# Nanobody mutations at the DRBM domain of Chlamydia trachomatis ribonuclease 3

The target was the DRBM domain of ribonuclease 3 from Chlamydia trachomatis serovar A.

Target sequence: NPKNRLQQFTQQTLKVLPSYKALPWKSEDGSPGYHVQVFVNGDLWGEGFAGSKKEAEKLAAKQALSTHDN

Starting nanobody (VHH), numbered sequentially along the chain: QVQLVESGGGLVQAGGSLRLSCAASGRTSSIKGMGWFRQAQGKEREFVATIKLSDGKTYYTNSVKGRFTISRDDATNTVYLQMNSLKPEDTAIYYCAARQSPYFYYPESEEYYNYWGQGTQVTVSS

Predicted structure:
Amino acid sequence: NPKNRLQQFTQQTLKVLPSYKALPWKSEDGSPGYHVQVFVNGDLWGEGFAGSKKEAEKLAAKQALSTHDN
Amino acid sequence: QVQLVESGGGLVQAGGSLRLSCAASGRTSSIKGMGWFRQAQGKEREFVATIKLSDGKTYYTNSVKGRFTISRDDATNTVYLQMNSLKPEDTAIYYCAARQSPYFYYPESEEYYNYWGQGTQVTVSS
């Protein structure tokens, strides 16, 4: 679970928790979806786009991990 | 981690001009767009203009097109709002705002802006 992995990483390395912000977004076919951003210490670490908030959060966390040490 | 400081506000007669400046400091490499919002007394804050820093593309609310121009100086991390042909309806507190996402969906949505200045008052008298 990338959200759990990100939380463990930021707590161990930076002593902070990630913060998630969900924004409305439409996919290419016009269907409603979510754009989620994850912040660590106020910095944008990752973003994800999906049809559900939960899936977008997972994608944002996955990107955050891949760009900040993994 | 980014600080935004506006300047250039003031009192001006209708038909006049003002140039607002917004200087960014701190971790400015994280900023992907900078722009301006305004809030008139008793109203919700509204989008004015923004510039995408990667390619210089600009976006304006309809009521200011042709009168306001947003520009940037990459060397000083500063954006400007040149406001010409000012009207009393332009009276507001003008806020500089910055966004971190390289995805420029909804350039006018204030929810995409993560850093905000303290605002500068622009008053246009008739």

All structures and binding outcomes described here were computed, and none was measured.

## The CDR loops and the target's charged residues

The first mutant was Arg27Gly + Glu111Leu. In the binder, Arg27 of CDR1 formed a salt bridge with target Asp43, while Glu111 of CDR3 lay against target Leu23 and made a backbone hydrogen bond to Lys21. Predicted binding was essentially unchanged, and the starting design remained the parent sequence. Leu111 kept both contacts, suggesting that neither needed the acid. The salt bridge disappeared, as did a hydrogen bond from binder Gln100 to the target Gly42 backbone, with no evident net cost.

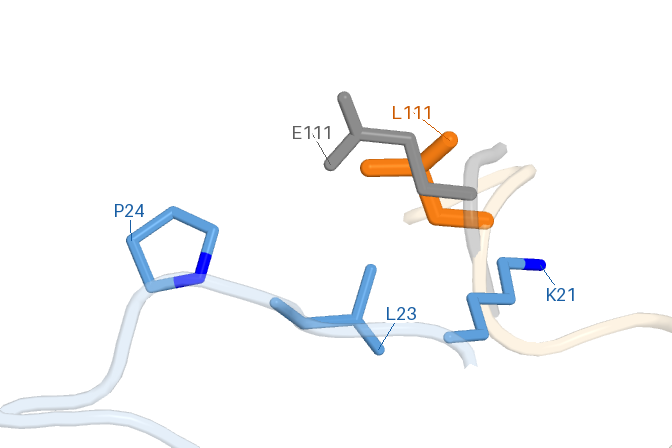
Glu111Leu is shown with target Lys21, Leu23 and Pro24, with the old side chain in gray, the new one in orange and target residues in blue. Dashes in these pictures mark polar contacts in a single prediction; the text goes by what most predictions agree on, which may be fewer bonds.

Lys52Arg altered a CDR2 residue that had no stable contact with the target. The mutation was predicted to be neutral and was not retained. Arg52 also stayed clear of the target, so the exchange of basic side chains probably had little to act on.

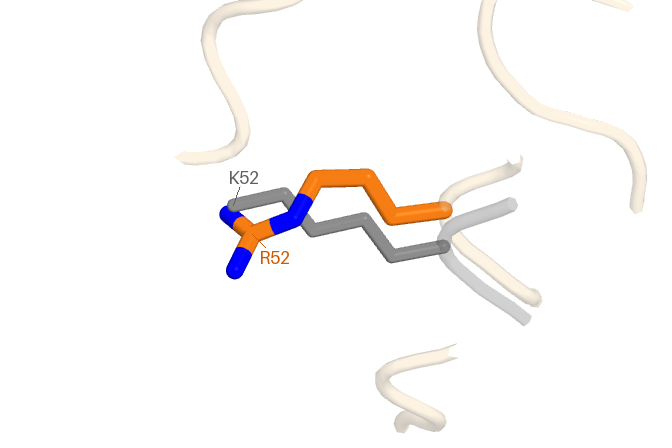
Lys52Arg is shown, with no target residue near enough to be drawn.

Pro102Lys replaced a CDR3 proline that only grazed target Glu47. The modelled interface improved, and this mutant became the parent sequence. Lys102 made equally marginal contact, and the Gln100 bond to target Gly42 was lost, so direct contacts did not explain the gain. A positive charge near Glu47 or a less constrained backbone may have helped.

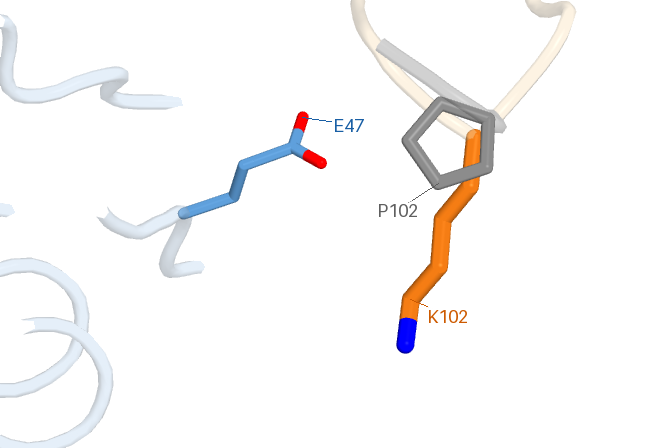
Pro102Lys is shown beside target Glu47.

## The surface around Leu23, His35 and Phe49

Binder Tyr112, in CDR3, rested on target Leu23 and His35 and hydrogen-bonded to the histidine. With Tyr112Arg, predicted binding was stronger, and the mutation was carried forward. Arg112 preserved the Leu23 packing and the His35 bond and added a hydrogen bond to the target Pro24 backbone, while the Gln100 bond to Gly42 returned. Arginine probably suited this site because its aliphatic stem could lie on the leucine while its guanidinium group bridged polar groups on neighboring strands.

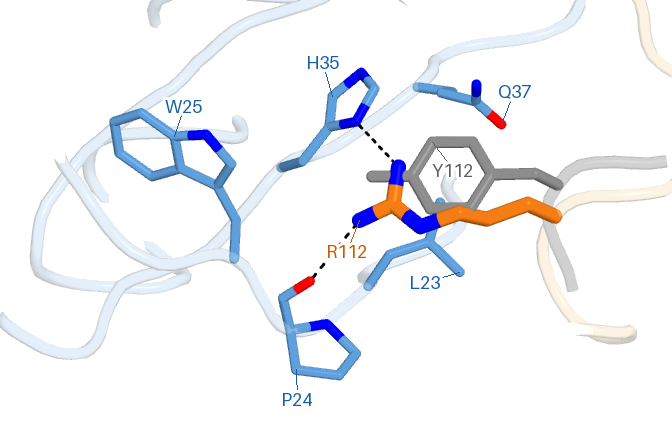
Tyr112Arg is shown with target Leu23, Pro24, Trp25, His35 and Gln37.

Arg112Phe put a nonpolar ring in place of the arginine that linked target Leu23, Pro24 and His35. It was predicted to be deleterious, and Arg112 stayed. Phe112 contacted Leu23 and His35 but hydrogen-bonded to nothing on the target. Binder Tyr105, Tyr106 and Tyr115 gained contacts, whereas Gln100 and Glu111 lost some. This rearrangement apparently could not compensate for the arginine's hydrogen bonds.

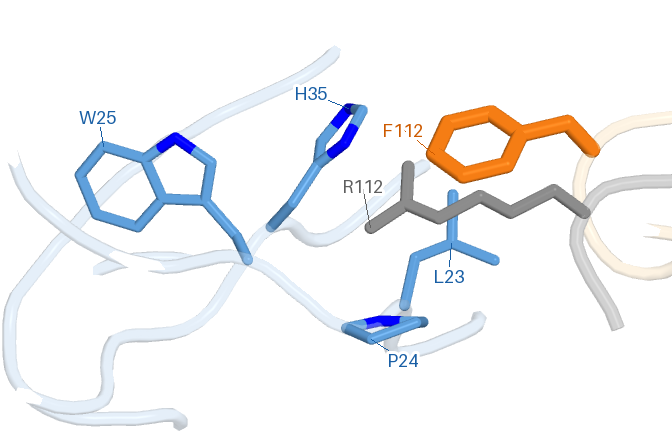
Arg112Phe is shown with target Leu23, Pro24, Trp25 and His35.

Tyr105Val + Arg112Lys changed the CDR3 tyrosine that lay against target Trp25 and Phe49, together with the arginine bonded to Pro24 and His35. The modelled interface deteriorated sharply, and the pair was discarded. The binder could no longer be placed with confidence, so no new contacts could be assigned. Valine may have been too short for the aromatic patch, and lysine may have failed to bridge the strands, but the two effects were not separated.

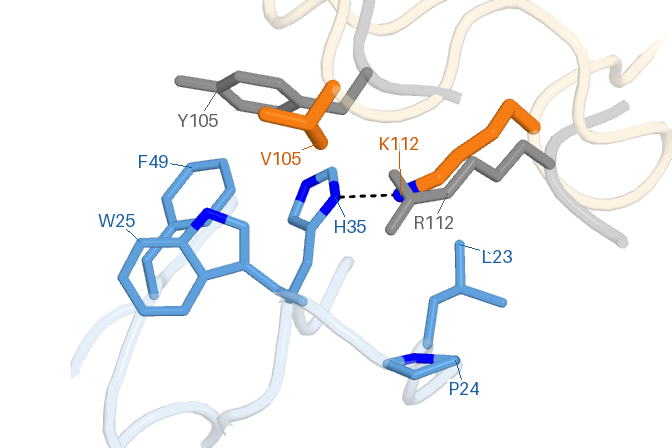
Tyr105Val + Arg112Lys is shown with target Leu23, Pro24, Trp25, His35 and Phe49.

## CDR3 along the strands bearing Phe39 and Glu47

Asn114Val + Tyr115His altered the end of CDR3, where Asn114 touched target Phe39 and Tyr115 hydrogen-bonded to the target Gly42 backbone. Predicted binding stayed about the same, and the parent sequence was kept. Val114 still met Phe39, while His115 had no persistent contact. The Tyr115 bond therefore seemed dispensable, unless the valine offset its loss.

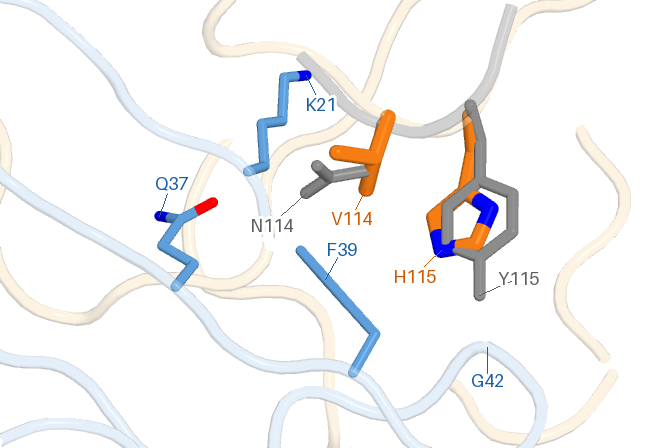
Asn114Val + Tyr115His is shown with target Lys21, Gln37, Phe39 and Gly42.

In Arg27Lys + Ser101Asp, the replaced arginine had been packed against and salt-bridged to target Asp43, and the CDR3 serine had been hydrogen-bonded to target Glu47. Predicted binding was much weaker, and neither mutation was kept. No reliable binding mode emerged. Aspartate was the likelier cause, since it set a negative charge beside Glu47 and an earlier mutant had tolerated losing Arg27, although the pair did not isolate it.

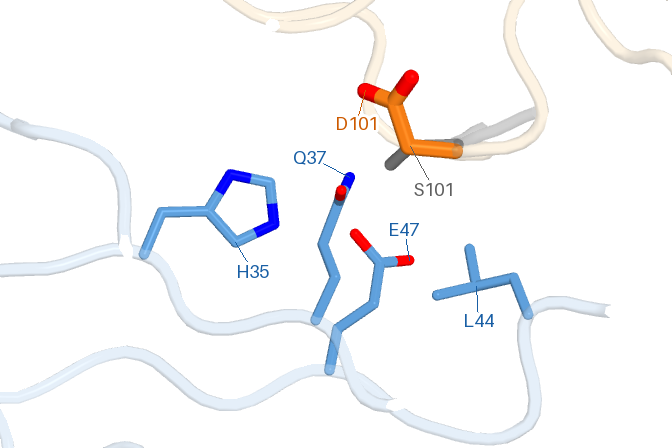
Ser101Asp is shown with target His35, Gln37, Leu44 and Glu47.

Arg112Thr shortened the side chain that reached target Leu23, Pro24 and His35. Predicted binding was reduced, so the arginine was retained. Thr112 scarcely reached Leu23 and made neither of the arginine's hydrogen bonds, and the Gln100 bond to target Gly42 was also lost. Polarity without sufficient length appeared inadequate here.

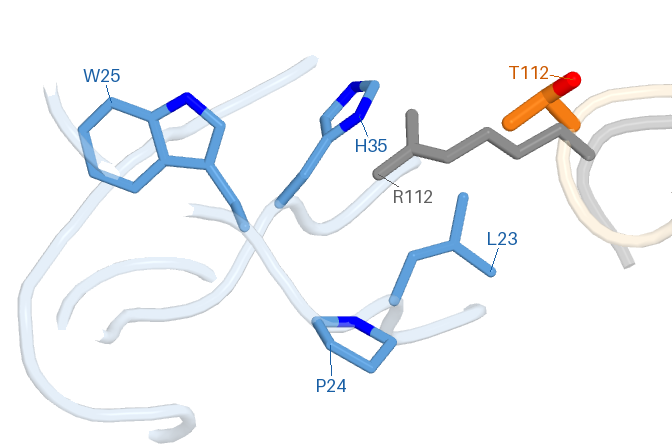
Arg112Thr is shown with target Leu23, Pro24, Trp25 and His35.

Ser101Tyr + Glu111Gln replaced the serine bonded to target Glu47 and the glutamate that contacted target Lys21 and Leu23. The combination was predicted to be strongly deleterious and was dropped. The position of the binder became uncertain. Because position 111 had accepted leucine in an earlier mutant, crowding by the large ring at 101 was the more plausible explanation, though it was not tested alone.

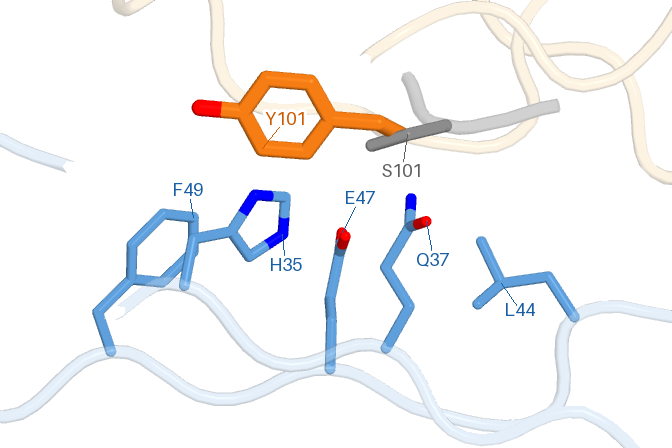
Ser101Tyr is shown with target His35, Gln37, Leu44, Glu47 and Phe49.

Asn114Asp introduced a charge, with little change in shape, at the binder residue resting on target Phe39. This was predicted to be beneficial, and the mutant became the parent sequence. Asp114 kept the Phe39 contact and formed a salt bridge with target Lys21. The gain probably reflected charge complementarity, which neither asparagine nor valine could offer.

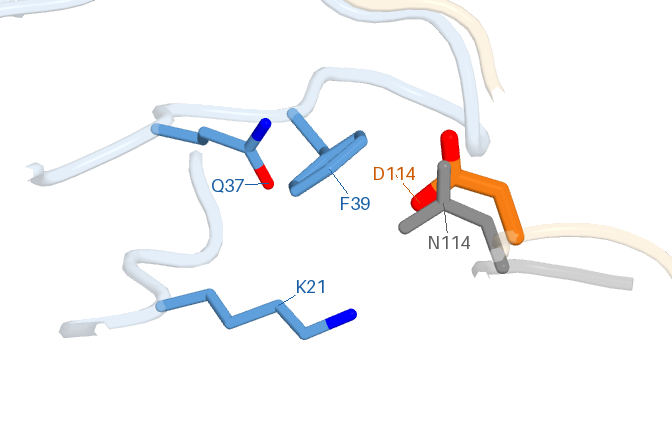
Asn114Asp is shown with target Lys21, Gln37 and Phe39.

## The aromatic patch and the adjacent Leu23 site

Tyr105Met exchanged the binder ring lying on target Trp25 and Phe49 for a flexible hydrophobic chain. Predicted binding was about equal to that of the parent sequence, which was retained. Met105 contacted Phe49 but not Trp25, and binder Tyr106 gained a hydrogen bond to the target Lys26 backbone. A sufficiently long nonpolar side chain thus seemed able to stand in for the ring, perhaps helped by its neighbor.

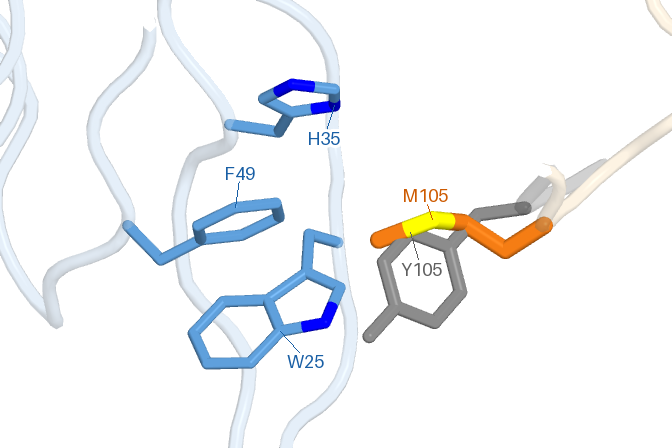
Tyr105Met is shown with target Trp25, His35 and Phe49.

Arg112Tyr restored the original residue in place of the arginine contacting target Leu23, Pro24 and His35. The modelled interface deteriorated, and the reversion was rejected. Tyr112 packed against Leu23 and His35 and bonded to the histidine, but made no bond to the Pro24 backbone. That missing bond was a likely source of the difference.

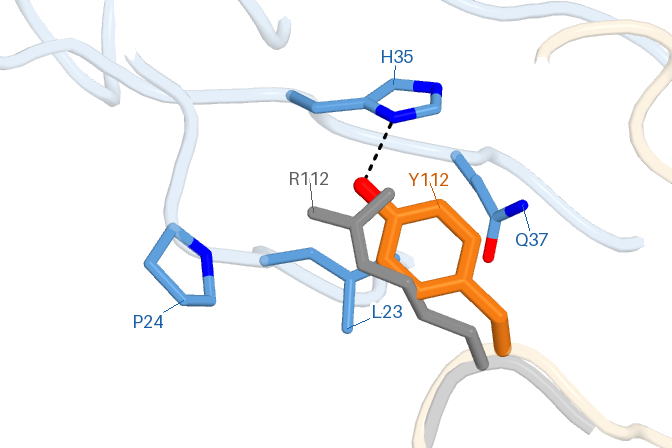
Arg112Tyr is shown with target Leu23, Pro24, His35 and Gln37.

## CDR1 and CDR3 at the acidic edge and the periphery

Ser30Ile enlarged a CDR1 residue that had no lasting target contact. The predicted effect was neutral, and the parent sequence stood. Ile30 just brushed target Asp43, while binder Gln1 and Tyr115 lost their hydrogen bonds to the target backbone at Asn41 and Gly42, respectively. These bonds apparently contributed little.

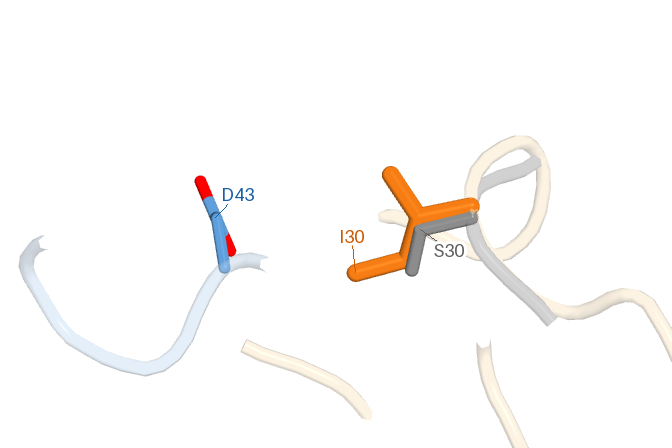
Ser30Ile is shown beside target Asp43.

Ser101Glu replaced only the serine that hydrogen-bonded to target Glu47. Predicted binding was greatly reduced, and the serine was kept. No dependable model of the complex was obtained. Glutamate removed the hydroxyl donor and added both bulk and a like charge next to Glu47. Together with the aspartate and tyrosine mutants, this suggested a need for a small, uncharged donor.

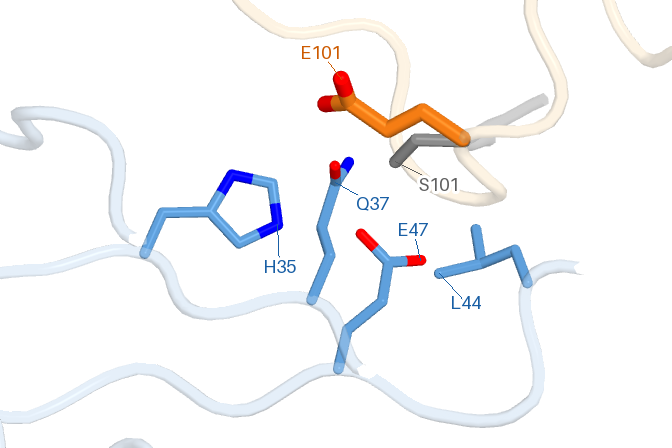
Ser101Glu is shown with target His35, Gln37, Leu44 and Glu47.

Tyr113Glu changed a CDR3 residue that made only glancing contact with target Lys21. The modelled interface deteriorated severely, and the mutation was not adopted. The prediction failed to settle on a bound arrangement, which so slight an original contact did not explain. Tyr113 may have supported the conformation of CDR3 from within the binder.

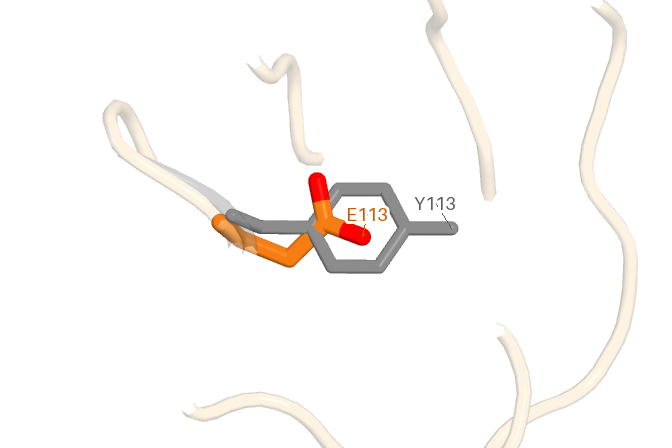
Tyr113Glu is shown overlaid on the pose of the parent sequence, with no target residue near enough to be drawn.

Ser30Ile + Arg99Lys combined mutations in CDR1 and at the base of CDR3, where neither original residue consistently touched the target. Predicted binding was improved, and both were carried into the parent sequence. Ile30 again grazed target Asp43, and Lys99 made no stable contact. Binder Tyr106 came to rest on target Pro24, while Tyr115 lost its bond to Gly42. Since Ser30Ile alone had been neutral, Lys99 was implicated, either by itself or with Ile30, possibly through a shift in the loop.

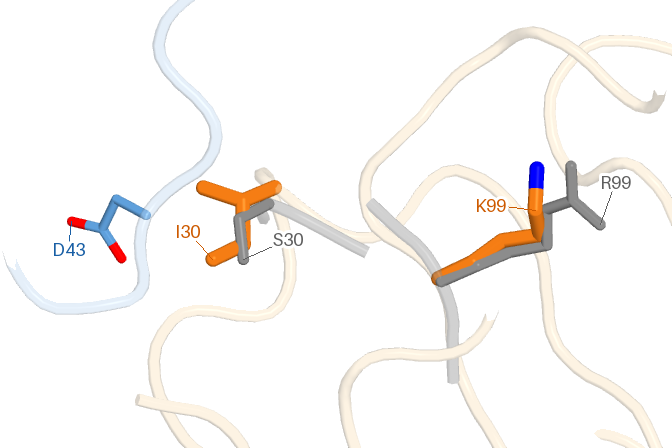
Ser30Ile + Arg99Lys is shown with target Asp43.

Arg112Tyr was tested in this new background, where the arginine still engaged target Leu23, Pro24 and His35. Predicted binding was weaker, and the parent sequence was kept. Tyr112 lay against Leu23 and His35 but formed neither hydrogen bond. Binder Tyr106 traded its Pro24 contact for a bond to the target Lys26 backbone. The result again pointed to the value of the arginine's polar bridge.

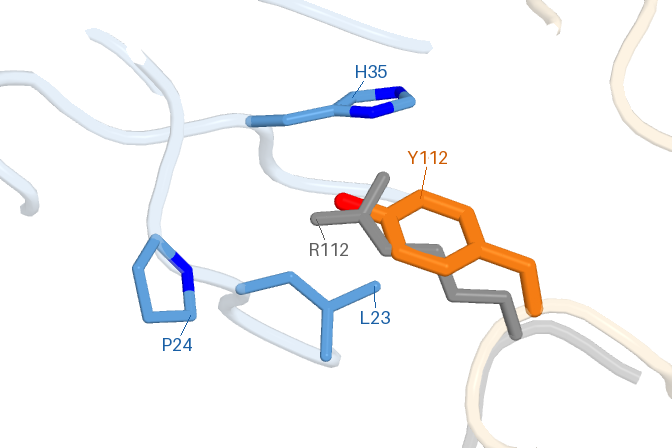
Arg112Tyr is shown with target Leu23, Pro24 and His35.

## The interface as a whole

The best design carried Ser30Ile + Arg99Lys + Pro102Lys + Tyr112Arg + Asn114Asp. Its predicted binding was far stronger than that of the starting nanobody, and its interface was modelled with confidence.

Best sequence: QVQLVESGGGLVQAGGSLRLSCAASGRTSIIKGMGWFRQAQGKEREFVATIKLSDGKTYYTNSVKGRFTISRDDATNTVYLQMNSLKPEDTAIYYCAAKQSKYFYYPESEERYDYWGQGTQVTVSS

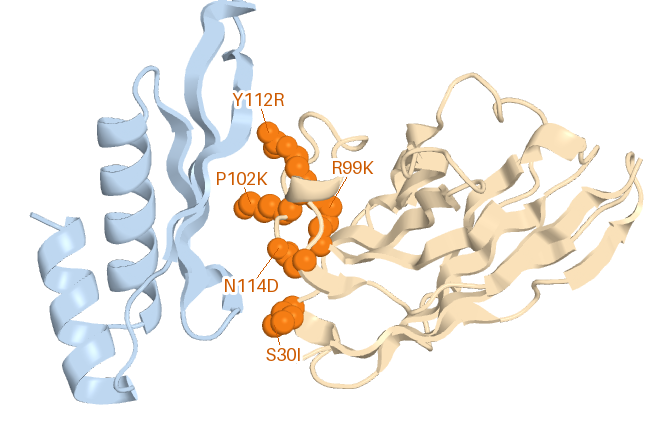
The whole complex is shown with the target in pale blue, the binder in pale orange and side chains differing from the start as orange spheres.

The predictions favored a binder that laid CDR3 across the target's strands. The clearest preferences were for a small hydroxyl at binder position 101, facing target Glu47, and for arginine at 112, lying on Leu23 and bonding to His35 and the Pro24 backbone. Aspartate was favored at 114, against Phe39 and near Lys21, although its salt bridge did not persist in the best design. Lysine was favored at 102 and, alongside Ile30, at 99, for reasons that remained uncertain.

Large hydrophobic side chains covered the target's nonpolar surface, with binder Tyr103 on His35, Glu47 and Phe49, Tyr105 on Trp25 and Phe49, and Tyr106 on Pro24. Methionine was tolerated at 105. Binder Gln100 held the target backbone at Gly42 and Leu44, but neither it nor Tyr103 or Tyr106 was mutated. The Arg27 salt bridge to target Asp43 and the side chains at 111 and 115 appeared less critical.

The predictions argued against acidic or bulky residues at binder position 101, aromatic or short residues at 112, the pairing of Val105 with Lys112, and glutamate in place of Tyr113.